Substitutions in a minibinder against a Mycobacteroides Aha1-like protein

The target is the Activator of Hsp90 ATPase homologue 1/2-like C-terminal domain-containing protein from Mycobacteroides, possibly one domain of it. The structures and effects described here are all computer predictions, and none has been checked by experiment.

Target sequence: MHKQHGRSFTARRLYPCQPQDVWDIITSEEFVLRSWVRSLEGPLTTRAGFSLPVTTAAIPGTAFSGYFDCQFIEVRPGERLRFWLTSISAKPNTFHGTFNLDLRDDQTCLSLTLSGFASKPLTHAPVHHMLEEALEYLTKPLRTSDR

Starting binder, 65 residues: KSLEFYLNLYDKASKSSKMSEAFSKKELKQIRSDIHKIAKTEKLSDDNAFRFWLFSVMIDGGLKD

This is the structural model for those sequences.
Amino acid sequence: MHKQHGRSFTARRLYPCQPQDVWDIITSEEFVLRSWVRSLEGPLTTRAGFSLPVTTAAIPGTAFSGYFDCQFIEVRPGERLRFWLTSISAKPNTFHGTFNLDLRDDQTCLSLTLSGFASKPLTHAPVHHMLEEALEYLTKPLRTSDR
Amino acid sequence: KSLEFYLNLYDKASKSSKMSEAFSKKELKQIRSDIHKIAKTEKLSDDNAFRFWLFSVMIDGGLKD
């Protein structure tokens, strides 16, 4: 029985709002450009099968050119967004991302799972930190009662 | 500063702080410049290139705060 060797990492948070409010922000260009993505090479259309080039930070002289093709694999509004980020390089690498939204006691539990990383453990803390910071950008705009 | 210095710097920062709280914007820009120079002058292993990429992505995030 063959298993995929890639590591997956999950961060999750509860937000005091309905899933559609969370969905609107995670599918917005403002959120995408606030997190990992430096630029979008076209309009963001969150539809299954749609893809567009995006850029991130790059490391010169390495396989990390910062150019990815972002493809939406599954789009279930208010419930799940799955996407693939495939590096545009001589040795392509694909990261798999999933946002899951689950309504719990009038709050939304948002989970962000990212996989496709090497199995070596030395990248655990940095990758988890990256996911936690991405979710932190949602805290202010989704806090409806105090501000 | 050396490759090992910056790898250790990110590992420590990733365990305890937001990038924008651990470093000023001036420091983030300097770190980015330094890791780019190292990557251009040394042949990084795949693991070290990935770690530098993660660091650079997080630096971008810190600069947006």

The binder's third helix lays A49, F50, F52 and W53 against a hydrophobic target surface that includes I59, F64, F68 and F95. Near the binder's end, D60 and D65 form salt bridges with target R38 and R34. Its first helix lies by target A125, P126 and H129, and its second by target P60. Each mutant is made from and compared with the incumbent, the best design so far. Substituted positions always belong to the binder.

What does F52→M + D65→Y do? F52 rests on target I59, and D65 pairs with target R34.

Result: Predicted affinity falls sharply, and the mutant has no reliable placement. Losing the aromatic ring, the charge pair or both could be responsible.

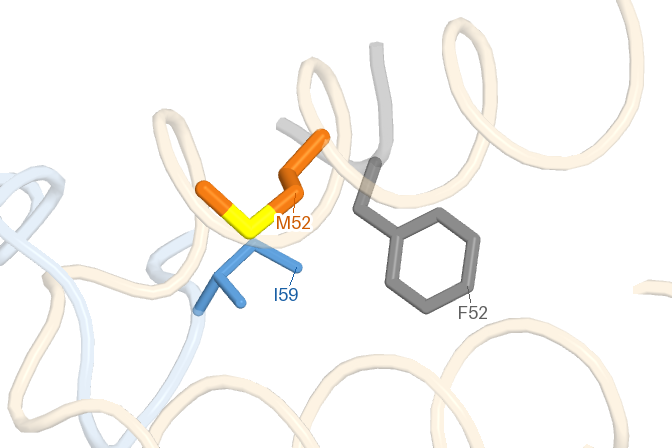
F52→M overlaid on the earlier pose near target I59, with the old side chain gray, the new one orange and target residues blue. Throughout, dashed lines are the polar contacts of just the one model drawn; the discussion ignores those that don't recur across predictions.

How does R51→Y + D60→Y fare? R51 grazes target T123, while D60 pairs with target R38.

Result: The mutant is predicted to bind far more weakly. It sits differently, with Y51 against target V127 and Y60 brushing target Y137. The missing salt bridge is a plausible cause, though the two substitutions cannot be separated here.

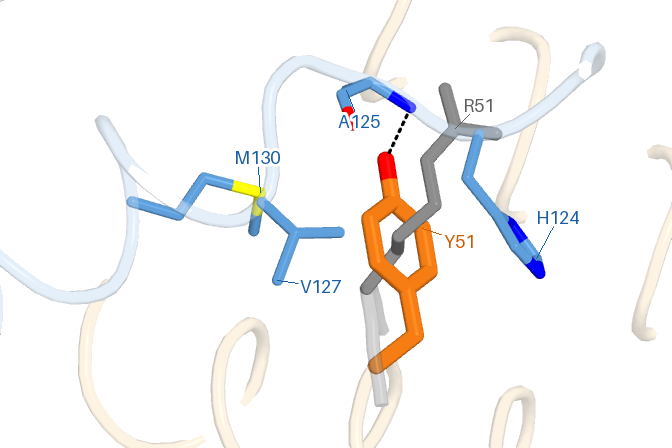
R51→Y near target H124, A125, V127 and M130, with the old binder overlaid on the new pose.

What about G61→N? The glycine, in the third helix, only skims target Y137.

Result: Predicted affinity is essentially unchanged, so the incumbent stays. N61 hydrogen-bonds to target E133 and the backbone of target S35, perhaps only replacing bonds those groups would make with water.

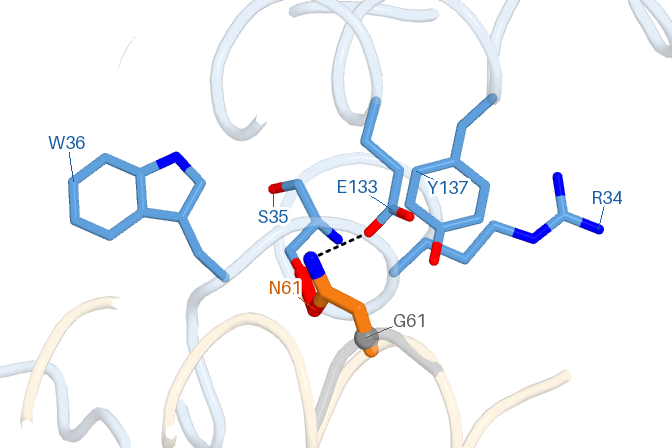
G61→N beside target R34, S35, W36, E133 and Y137.

What happens with W53→T? The tryptophan lies against target F64 and F68 and hydrogen-bonds to target T56 and the A57 backbone.

Result: There is a large fall in predicted affinity, and no convincing complex emerges. Threonine is probably too small to fill this aromatic site or reach the same polar partners.

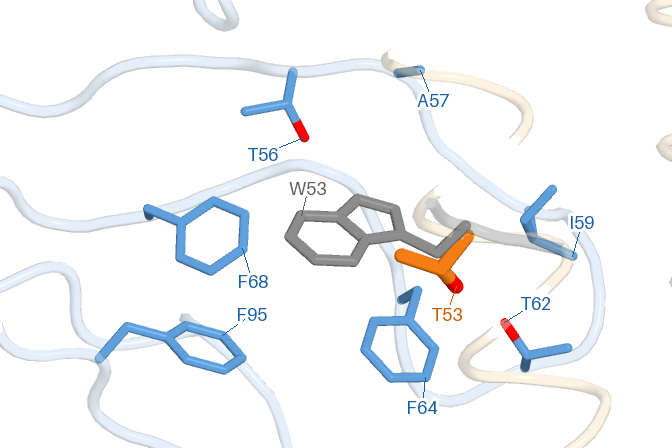
W53→T overlaid on the earlier pose among target T56, A57, F64 and F68.

How does A39→G + G61→R compare? A39, in the second helix, lightly touches target I59 and P60, and G61 skims target Y137.

Result: Predicted affinity holds about level, and neither substitution is kept. Both new residues make only glancing contacts. Binder S16 gains a backbone hydrogen bond to target H129, while binder F50 leaves target F95 and binder D65 loses its salt bridge, so the changes may cancel.

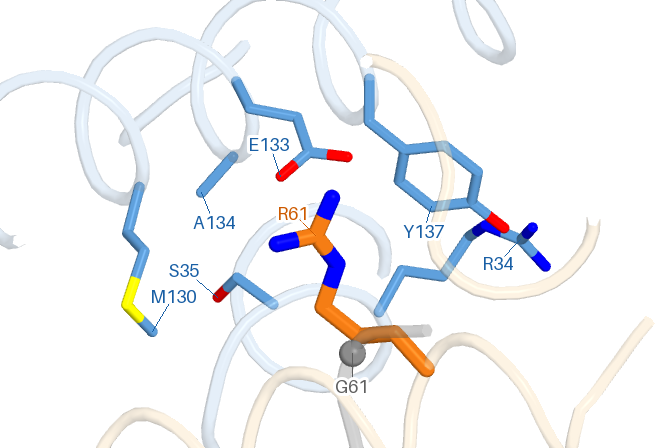
G61→R beside target R34, S35, M130 and E133.

What follows from Y10→L + R51→N? Y10, in the first helix, rests on target P126, and R51 grazes target T123.

Result: Predicted affinity falls steeply, leaving no trustworthy pose. Asparagine is a poor helix former and might unsettle the third helix, but this pair does not show which substitution is at fault.

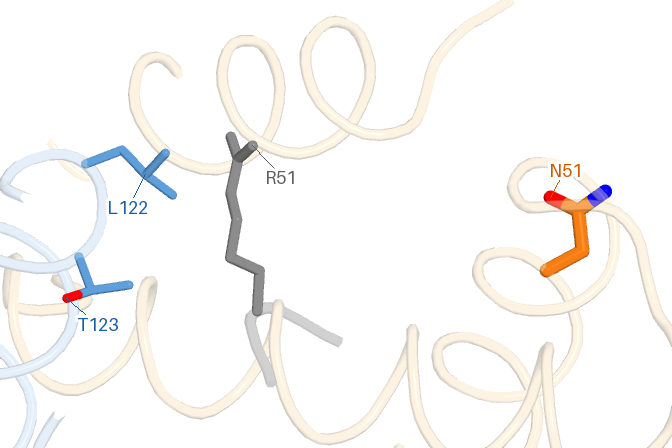
R51→N overlaid on the earlier pose near target L122 and T123.

What is the effect of K18→M? This loop lysine makes only slight contact with target E133.

Result: The mutant is predicted to bind more tightly and becomes the incumbent. M18 settles against target E133, E136 and Y137, and binder K64 gains contact with target L33. Despite the acidic neighbors, a nonpolar side chain seems to suit this spot, probably by covering the tyrosine ring and the glutamates' carbon stems.

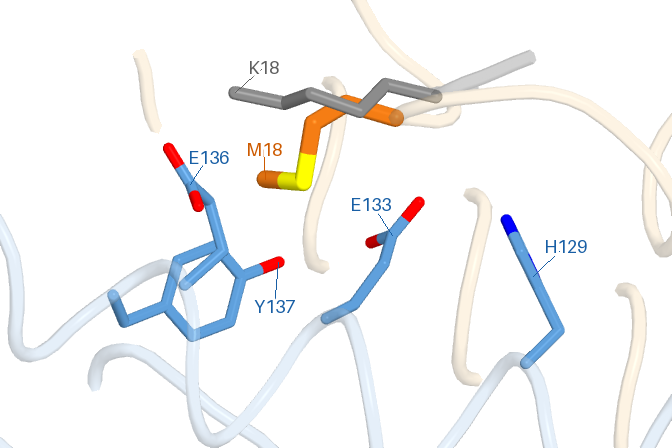
K18→M beside target H129, E133, E136 and Y137.

Where does D47→P lead? In the incumbent, D47, early in the third helix, lies against target K120 and forms a salt bridge with it.

Result: Much weaker binding is predicted, with no dependable pose. Proline removes the charge and constrains the backbone, and either could matter.

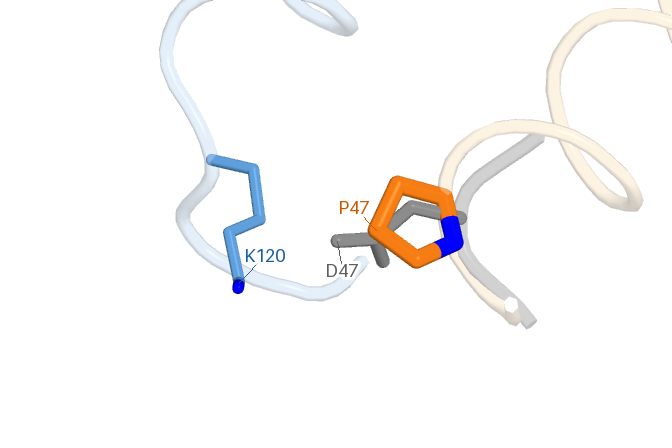
D47→P overlaid on the earlier pose near target K120.

How does Y10→L + H36→N turn out? Y10 rests on target P126, while H36, in the second helix, touches target P60 and hydrogen-bonds to the target A58 backbone.

Result: Predicted affinity rises, and both substitutions are carried forward. L10 and N36 keep the proline contacts, though the hydrogen bond goes. Binder L54 and M58 gain target V127 and H129, while binder K15 leaves target A125. The smaller residues may let the third helix seat better, but neither can be credited alone. Leucine is evidently acceptable at position 10, which casts suspicion on R51→N in the earlier pair.

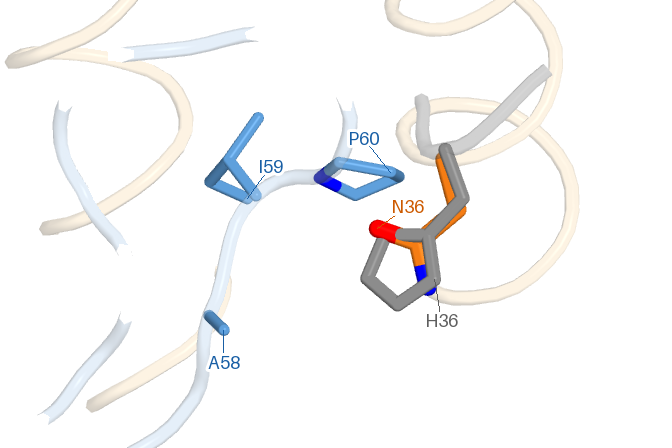
H36→N beside target A58, I59 and P60.

What does G61→R do by itself? The backbone of G61 now hydrogen-bonds to target Y137.

Result: Predicted affinity falls. R61 contacts target A134 and forms a salt bridge with target E133, but binder S17 loses its backbone hydrogen bond to target H129. As with the earlier substitutions here, added polar contacts bring no predicted gain, possibly because they disturb neighboring ones.

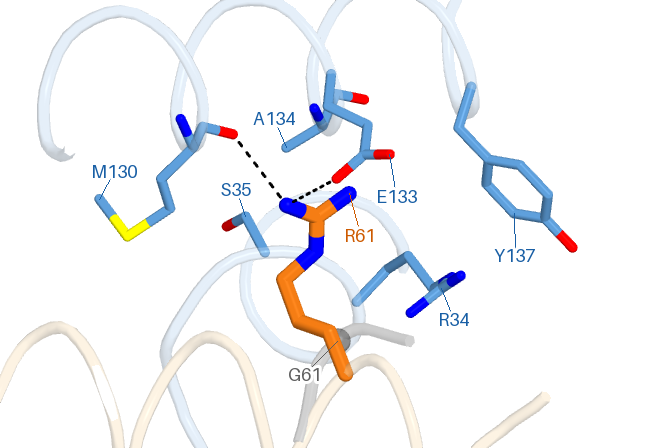
G61→R beside target E133, A134 and Y137.

What comes of K40→E + M58→K? K40, in the second helix, touches target P60, and M58, in the third, nestles against target H129, M130 and E133.

Result: The mutant is predicted to bind much more weakly. E40 still touches the proline, but K58 hardly reaches target E133, and the binder shifts, pulling its first helix off target P126. Putting a charge in methionine's snug site is a likely cause, although E40 may contribute.

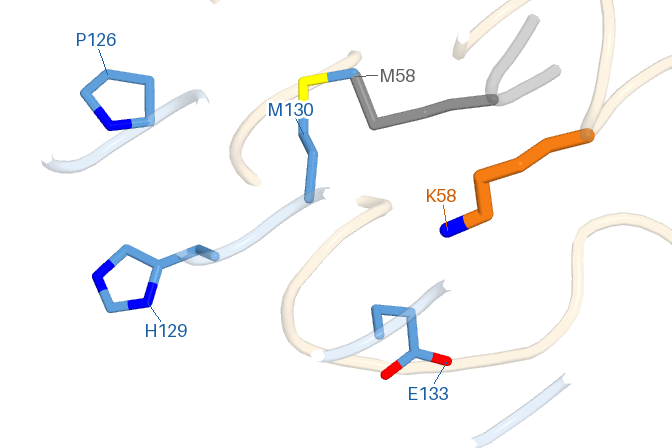
M58→K near target P126, H129, M130 and E133.

What about D60→E? The aspartate forms a salt bridge with target R38.

Result: Weaker binding is predicted. E60 keeps that bridge, but the one between binder D65 and target R34 disappears. The extra carbon may push the binder's end out of register.

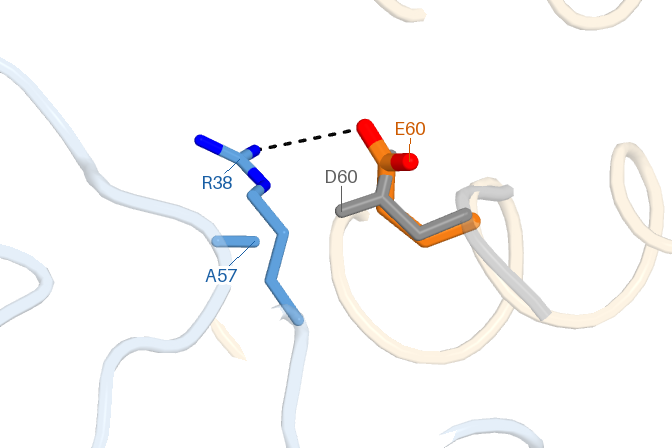
D60→E beside target R38 and A57.

How does M58→F + G62→A do? M58 lies against target H129, M130 and E133, and G62 brushes target Y137.

Result: Predicted affinity falls a long way. Neither new residue keeps a stable hold on the target. Binder M19 and F55 meet target M130, while binder L10, S14 and S17 lose contacts. A rigid ring may not fit where flexible methionine does, but the alanine could also be responsible.

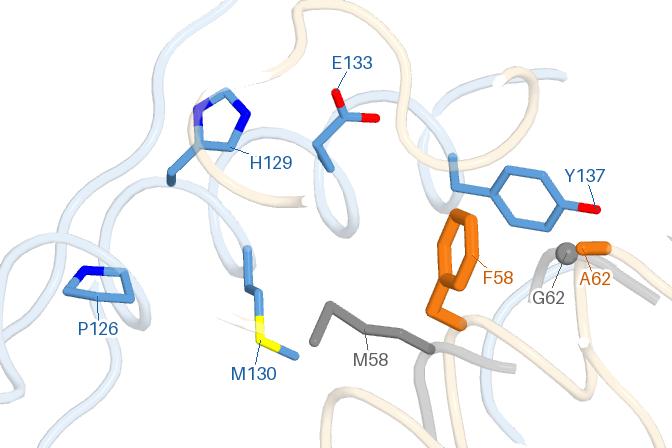
M58→F + G62→A near target H129, M130, E133 and Y137.

What happens with D60→Y alone? Again, the starting point is the salt bridge to target R38.

Result: The fall in predicted affinity is large. Y60 lies against the arginine without pairing with its charge, and binder L10, S17 and L54 lose contacts. Together with the glutamate mutant, this suggests that both negative charge and short length matter.

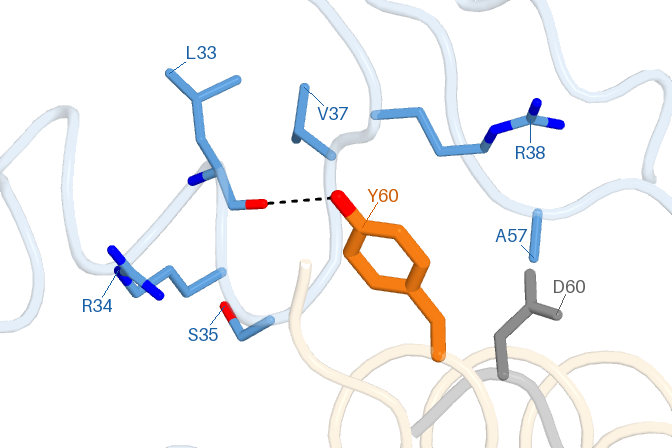
D60→Y near target R34, V37, R38 and A57.

What does L44→Q change? L44, in the loop before the third helix, only grazes target I59 and T62.

Result: Far weaker binding is predicted. Q44 still grazes target T62, yet the distant binder residues L10 and S14 lose contacts. The local contacts do not explain so large an effect; the leucine may help hold the binder's own fold together.

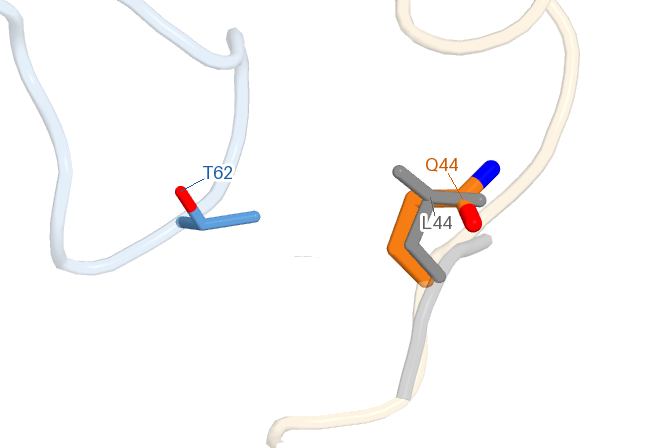
L44→Q near target T62, with the old binder overlaid on the new pose.

How does K40→I + R51→Q perform? K40 touches target P60, and R51 now leans on target L122.

Result: Predicted affinity rises, making this mutant the incumbent. I40 keeps the proline contact, while Q51 only skims target L122 and T123. Binder D47 gains a hydrogen bond to target S119, and binder K15 and F50 contact target A125 and F95. Isoleucine may suit the nonpolar proline, and glutamine favors helices more than asparagine does, but their separate effects are unknown.

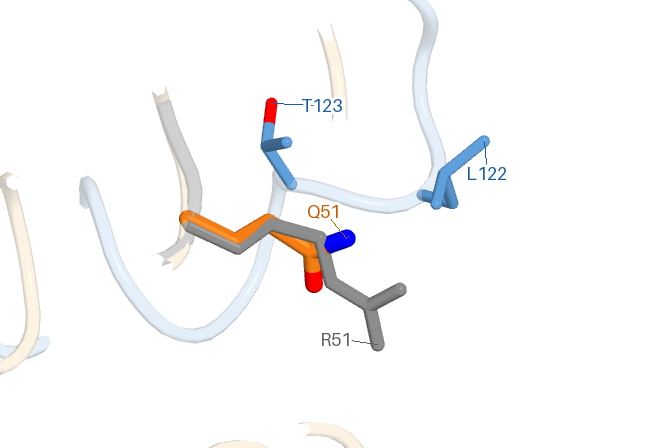
R51→Q beside target L122 and T123.

What is the effect of G62→R? This third-helix glycine brushes target Y137.

Result: Predicted affinity falls heavily. R62 lies against the tyrosine, and binder Q51 and F55 gain contacts, but binder L10, S14 and K15 lose theirs with target P126 or A125. A side chain here may tilt the binder, which would also fit the mutant containing G62→A.

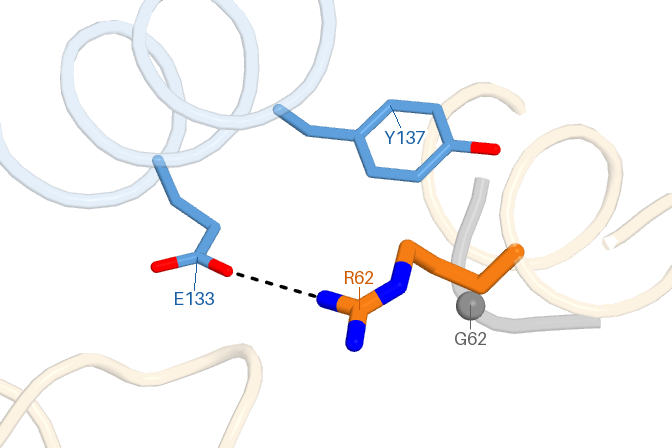
G62→R beside target E133 and Y137.

The best design overall carries Y10→L + K18→M + H36→N + K40→I + R51→Q. It is predicted to bind far more tightly than the start, and its interface is modelled with confidence.

Final binder: KSLEFYLNLLDKASKSSMMSEAFSKKELKQIRSDINKIAITEKLSDDNAFQFWLFSVMIDGGLKD

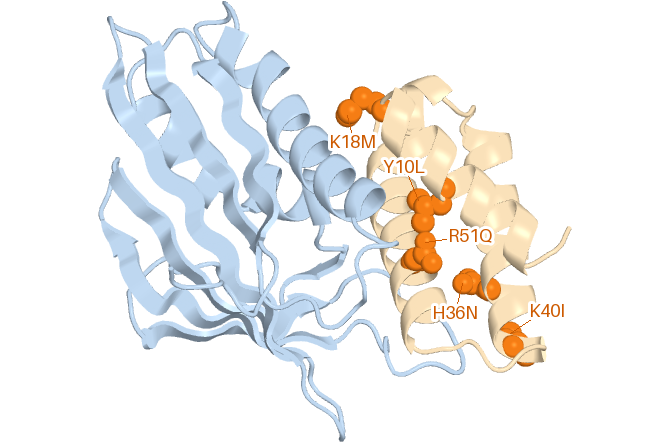
The final complex, with the target pale blue, the binder pale orange and side chains that differ from the start as orange spheres.

What does this target want from a binder? The predictions favor a hydrophobic third helix, with W53 against target F64, F68 and F95 and hydrogen-bonded to target T56 and A57. Binder F50, F52 and L54 extend that surface, though none is varied alone. Flexible, nonpolar methionines suit position 58, by target M130, and position 18, by target Y137. Binder L10 and I40 cover target P126 and P60, in company with the uncharged N36 and Q51.

Among polar residues, the predictions favor a short acid at binder position 60 for target R38, and keeping aspartate at 47 and 65. They argue against shrinking W53, making L44 polar, putting proline at 47 or adding bulk at G61 and G62. A new salt bridge or hydrogen bond is no assurance of higher predicted affinity, and several of the largest predicted losses coincide with the binder's first helix slipping from target A125 and P126.